The target is a phage protein from bacteria.

Target sequence: MELHELVIEMKLLERRLTLYEEKYGILSEDFYEALMAGKLSRFDEYDETRTDFTRWKGIYETWKRRKKEYDQKLKQQEITEVLRFQPAY

Starting minibinder sequence: PPPFSSFFLLSLYPELLQEVLSINNRLNKELAEEFGGPIDEEEQEEWSEEVIELAPDFFLDFLESQQ

Backbone model:
């Protein structure tokens, strides 16, 4: 996957994460840390939060996988060769 | 700056839009696996609409990357 495609994918995932962050009032990193620590189990009894938290978790984990790929590709390539650039003139 | 540069950049917008829509479709398929079930057609349409609303921002980011 090319670097610019990873950037686009991450931006689309971040948009979806933002909708959950606005709905629940916490950032995705903090949500994920609390979820994985078992601090949110009381919300399993509600259909809405059970579904939302499953989706939020999956989206955040996918974003993290893409971030790793981005970081790895950037280390392997010089940024002057991967910048998506078209001259205005 | 000459208008020819602006015309060339505008000709790239349809390709950018199609690329982002294609990427969104691939994400929907991967996320469906993560969720354990398909994303229904109404939800997929909502995300396509989000892409269309975001596409000008992606295009502006592309233009700014020329600085």
């Amino acid at each position: 996957m090319e670097l610019h495609e990873l950037v686009i994918e991450m931006k689309l995932l971040e948009r979806r994460l933002t909708l959950y962050e606005e709905k629940y009032g916490i950032l995705s990193e903090d949500f994920y840390e609390a979820l994985m620590a078992g601090k949110l189990s009381r919300f399993d009894e509600y259909d809405e939060t059970r579904t939302d938290f499953t989706r939020w978790k999956g989206i955040y984990e996918t974003w993290k996988r893409r971030k790793k790929e981005y970081d790895q590709k950037l280390k392997q390539q010089e940024i002057t060769e991967v910048l998506r650039f078209q001259p205005a003139y | 700056p000459p208008p020819f540069s602006s015309f060339f950049l505008l000709s790239l917008y349809p390709e950018l839009l199609q690329e982002v829509l294609s990427i969104n479709n691939r994400l929907n398929k991967e996320l469906a696996e993560e969720f354990g079930g398909p994303i229904d057609e109404e939800e997929q349409e909502e995300w396509s609409e989000e892409v269309i609303e975001l596409a000008p921002d992606f295009f502006l980011d592309f233009l700014e990357s020329q600085q």

All structures and effects on binding described here are computed, not measured.

## Variant 1: W47N

With W47N in its second helix, the binder is predicted to bind far more weakly than the starting design. The tryptophan lies against target R16 and L19, whereas the asparagine variant cannot be placed reliably. A small amide probably cannot replace a broad ring that covers both arginine and leucine.

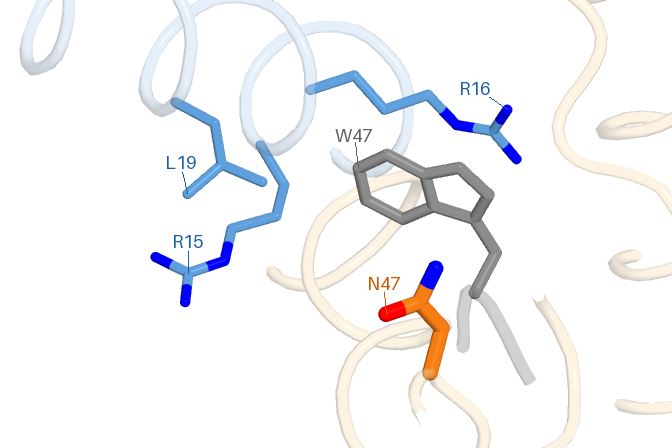
W47N overlaid on the earlier pose, with the old side chain in gray, the new one in orange and target R15, R16 and L19 in blue. Dashes in these pictures mark polar contacts in a single prediction; the discussion ignores those that don't recur across predictions.

## Variant 2: G37M

The loop replacement G37M is expected to enhance affinity. Glycine makes no lasting contact, but methionine reaches target T54, and binder E34 and F35 settle against target G58. The added packing seems to outweigh a lost salt bridge between binder D61 and target K11. This becomes the best design so far.

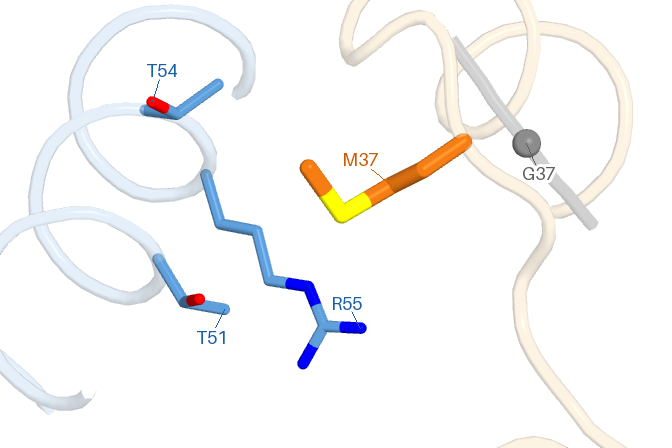
G37M beside target T51, T54 and R55.

## Variant 3: I39Y

Adding I39Y to the same loop has a strongly negative predicted effect. Isoleucine grazes target R16, while tyrosine finds no stable partner. The binder shifts, separating its L31 from target R16 and its F35 from target R55, which suggests that the ring fits poorly in these surroundings.

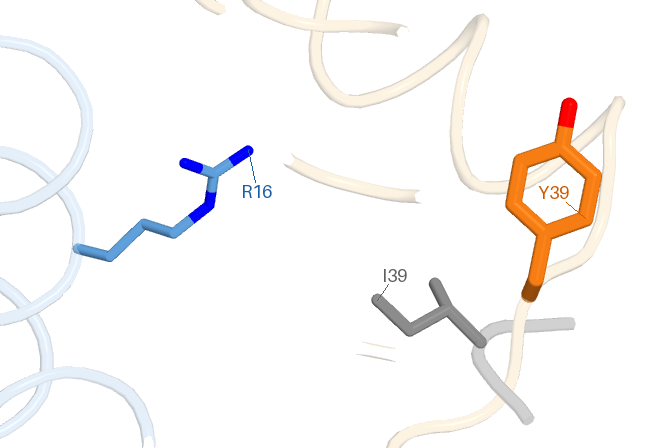
I39Y near target R16.

## Variant 4: F35Q and I39Y

Pairing F35Q in the first helix with I39Y ranks far worse than the best design so far. Phenylalanine covers target R55, G58 and I59, but glutamine only skims the area, and tyrosine again has no lasting contact. A new salt bridge from binder D40 to target R55 apparently fails to compensate.

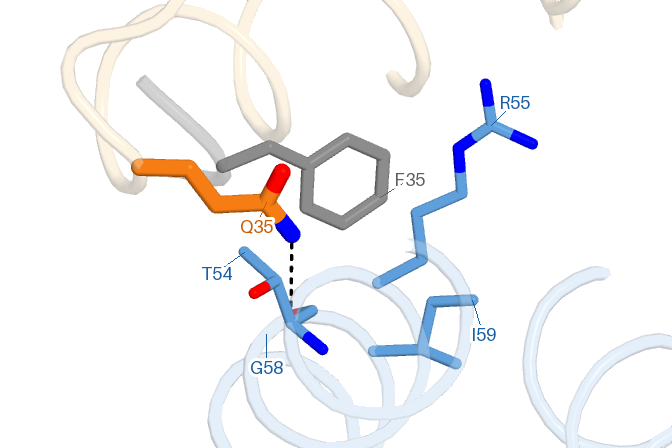
F35Q with target T54, R55, G58 and I59.

## Variant 5: I39Y and W47N

Together, I39Y and W47N are expected to reduce affinity sharply. No dependable bound arrangement emerges once the tryptophan over target R16 and L19 is gone. Each replacement is unfavorable alone, and neither rescues the other.

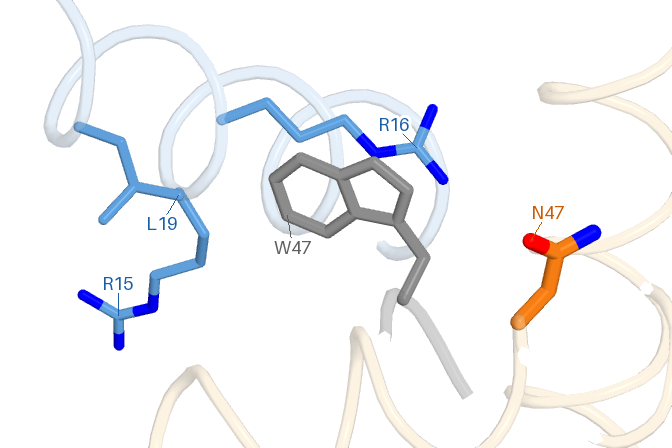
W47N next to target R15, R16 and L19.

## Variant 6: F35Q

The variant with F35Q as its only new replacement is predicted to bind more weakly. Glutamine rests on target T54 instead of R55, G58 and I59, and binder L31 loses target L13 and R16. The flat ring may suit the surface left open by G58 and help seat the first helix.

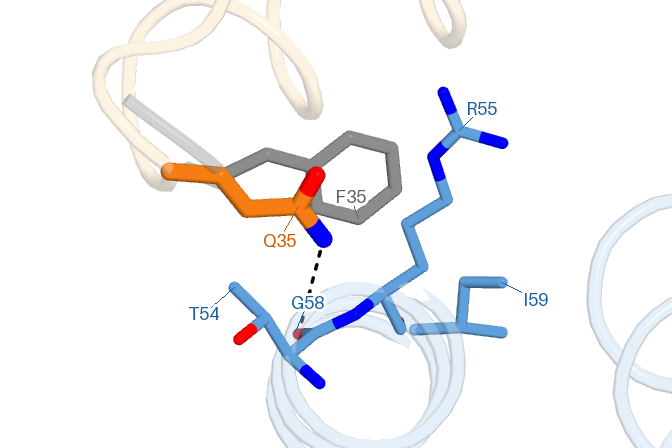
F35Q facing target T54, R55, G58 and I59.

## Variant 7: W47N, D57E and F58M

The second-helix replacements W47N, D57E and F58M rank far worse. Asparagine only brushes target R16, and methionine gives up the phenylalanine's contacts with target I8, K11 and L12. Binder position 57 has no regular partner either way. Losing both rings is a plausible cause, though W47N alone suffices for a large decline.

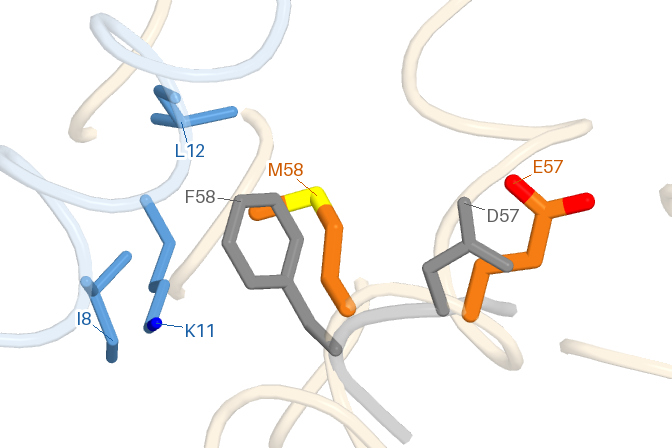
F58M and D57E with target I8, K11 and L12, the old binder overlaid on the new pose.

## Variant 8: E43F, E50F and F62M

For E43F, E50F and F62M, also in the second helix, the predicted effect is negative. The glutamates' salt bridges to target R55 and R15 disappear, as does the contact of binder F62 with target Q86. The new F43 meets target R15, R16 and L19, but the binder moves and its N24 loses a hydrogen bond to R16. The fresh packing seems not to repay these losses.

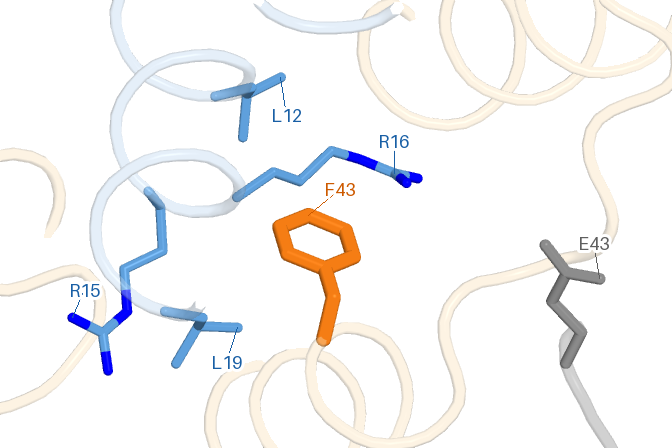
E43F with target L12, R15, R16 and L19, the old binder superimposed on the new pose.

## Variant 9: F35V and F58P

Much weaker binding is predicted with F35V and F58P, one in each helix. Valine contacts target T54 and R55 but misses G58 and I59, while proline abandons target I8, K11 and L12. Proline may also distort the helix, although the two replacements' shares cannot be separated.

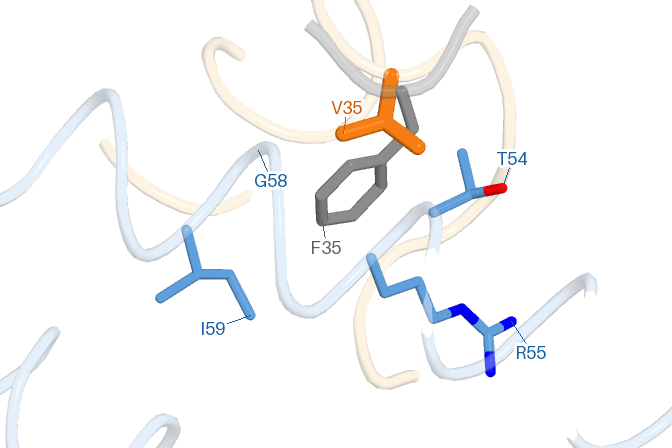
F35V beside target T54, R55, G58 and I59.

## Variant 10: E19Q and L27D

In the first helix, E19Q and L27D are expected to reduce affinity greatly. Beforehand, binder E19 makes polar contacts with target H4 and R84, and binder L27 nestles against target E9, L12 and L13. The variant's placement is uncertain, but an aspartate facing two leucines and a glutamate is a likely liability.

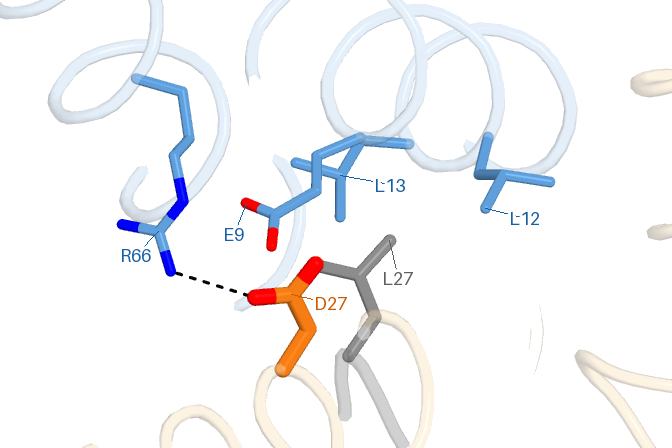
L27D among target E9, L12, L13 and R66.

## Variant 11: N24K, L31I and P38L

Combining N24K and L31I in the first helix with P38L in the loop ranks far worse. Binder N24 ordinarily hydrogen-bonds to target R16, and binder L31 fits among target L13, R16, I59 and T62. Lysine could repel R16, but without a trustworthy complex the cause remains open.

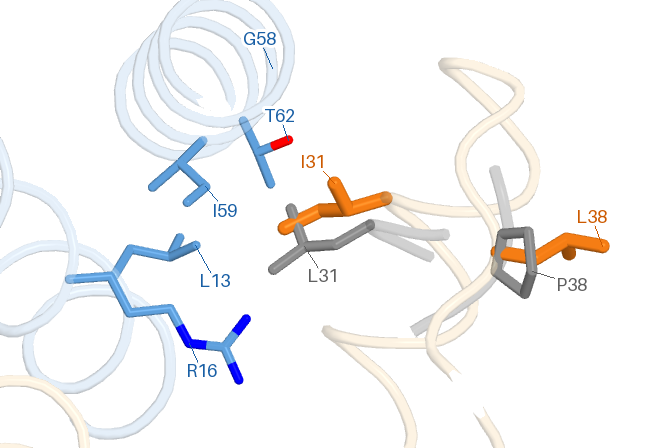
L31I and P38L with target L13, R16, I59 and T62.

## Variant 12: W47N

Made alone on the design carrying G37M, W47N again has a strongly negative predicted effect. The ring over target R16 and L19 is removed, and no convincing complex results. The loop methionine does not appear to make this tryptophan dispensable.

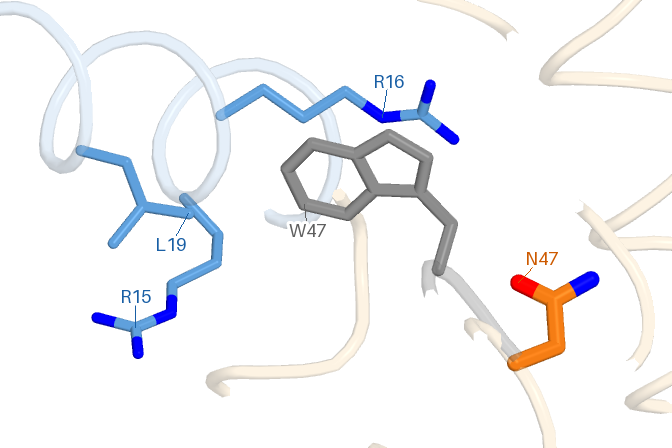
W47N superimposed on the earlier pose, near target R15, R16 and L19.

## Variant 13: I39Y and V51A

With I39Y in the loop and V51A in the second helix, the binder is predicted to bind more tightly. Tyrosine now hydrogen-bonds to target R16 and leans on target R55, which also gains contacts with binder M37 and the P38 backbone. Binder position 51 only grazes target L12, before and after.

Since I39Y alone is strongly unfavorable on the same background, the smaller alanine may give the binder room to accommodate the ring. V51A is not tested alone. Both replacements are carried forward.

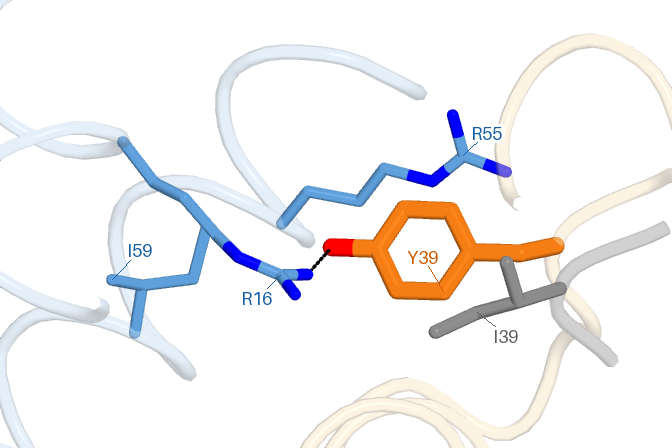
I39Y with target R16, R55 and I59.

## Variant 14: L27F and L31N

The first-helix pair L27F and L31N ranks far worse than the best design so far. The two leucines cover a patch that includes target L12, L13 and I59, and their replacements leave the binding position unresolved. Extra bulk at one site and polarity at the other could each spoil the fit.

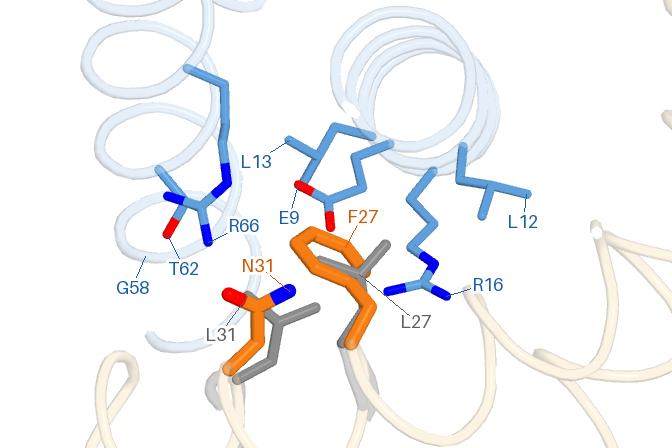
L27F and L31N with target E9, L12, L13, R16 and T62.

## Variant 15: E34V, F35D and E50L

For E34V and F35D in the first helix with E50L in the second, the predicted effect is positive. Valine gives up a salt bridge to target R65 but removes a like charge near target E61. Aspartate keeps contact with target T54 and pairs with R55, offering a charge that glutamine lacks. Leucine trades a salt bridge to target R15 for nonpolar contact with L19, while binder W47 gains target Y20.

No single replacement can be credited, and all three enter the best design so far.

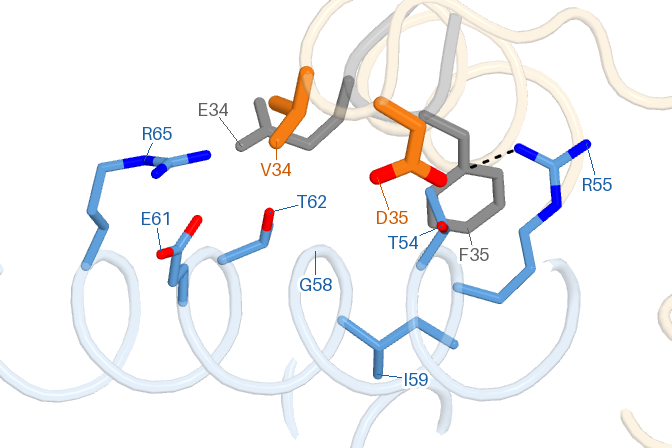
F35D and E34V near target T54, R55, G58, E61 and R65.

## Variant 16: L27D, D35L and M37D

L27D, D35L and M37D, spanning the first helix and loop, are expected to reduce affinity severely. They remove the leucine facing target L12 and L13, the charge paired with target R55, and the methionine covering target T51, T54 and R55. Any of these losses could matter, and the new contacts cannot be assigned reliably.

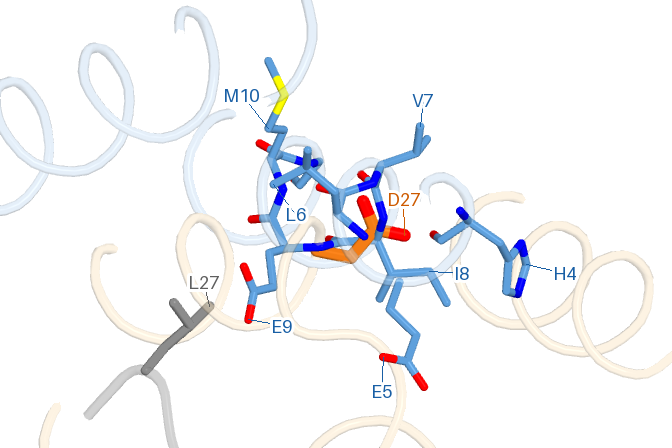
L27D overlaid on the earlier pose, with target residues H4 through K11.

## Variant 17: A32E and D35Q

The variant with A32E and D35Q in the first helix is predicted to bind more weakly. Binder position 32 has no persistent target contact in either form. Glutamine touches target T54 and hydrogen-bonds to R55, but the salt bridge is gone. Charge pairing may be worth more here, although an indirect cost of A32E is possible.

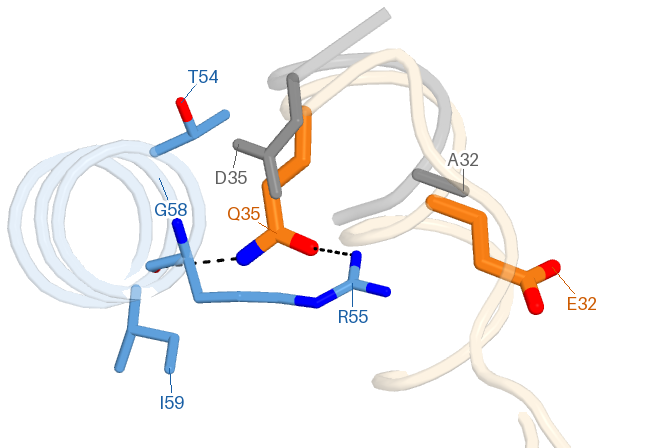
D35Q and A32E with target T54, R55, G58 and I59.

## The resulting design

Variant 15 is the best overall and ranks far better than the start. It carries E34V, F35D, G37M, I39Y, E50L and V51A.

Final sequence: PPPFSSFFLLSLYPELLQEVLSINNRLNKELAEVDGMPYDEEEQEEWSELAIELAPDFFLDFLESQQ

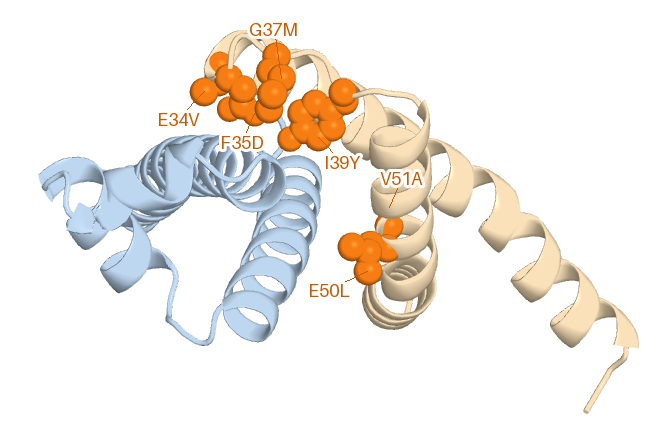
The final complex, with the target in pale blue, the binder in pale orange and side chains that differ from the start as orange spheres.

## What the target wants

The predictions favor a nonpolar core contributed by both binder helices. I23, L27 and L31 of the first cover target I8, L12, L13 and I59. In the second, W47 supplies a broad ring over target R16, L19 and Y20, supported by binder L50, L54 and F58. The evidence is clearest for W47, which is tested alone.

Around this core, the favored design gives the target's arginines polar partners: binder N24 and N28 for R16, binder E30 for R65 and R66, and binder D35 and E43 for R55. In the binder's loop, the predictions favor methionine at 37, and tyrosine at 39 when alanine occupies 51.

They disfavor asparagine at binder position 47 and glutamine at 35. Less certainly, because these changes come in combinations, they also argue against charge or extra bulk at 27, replacing L31, lysine at 24 and removing the ring at 58.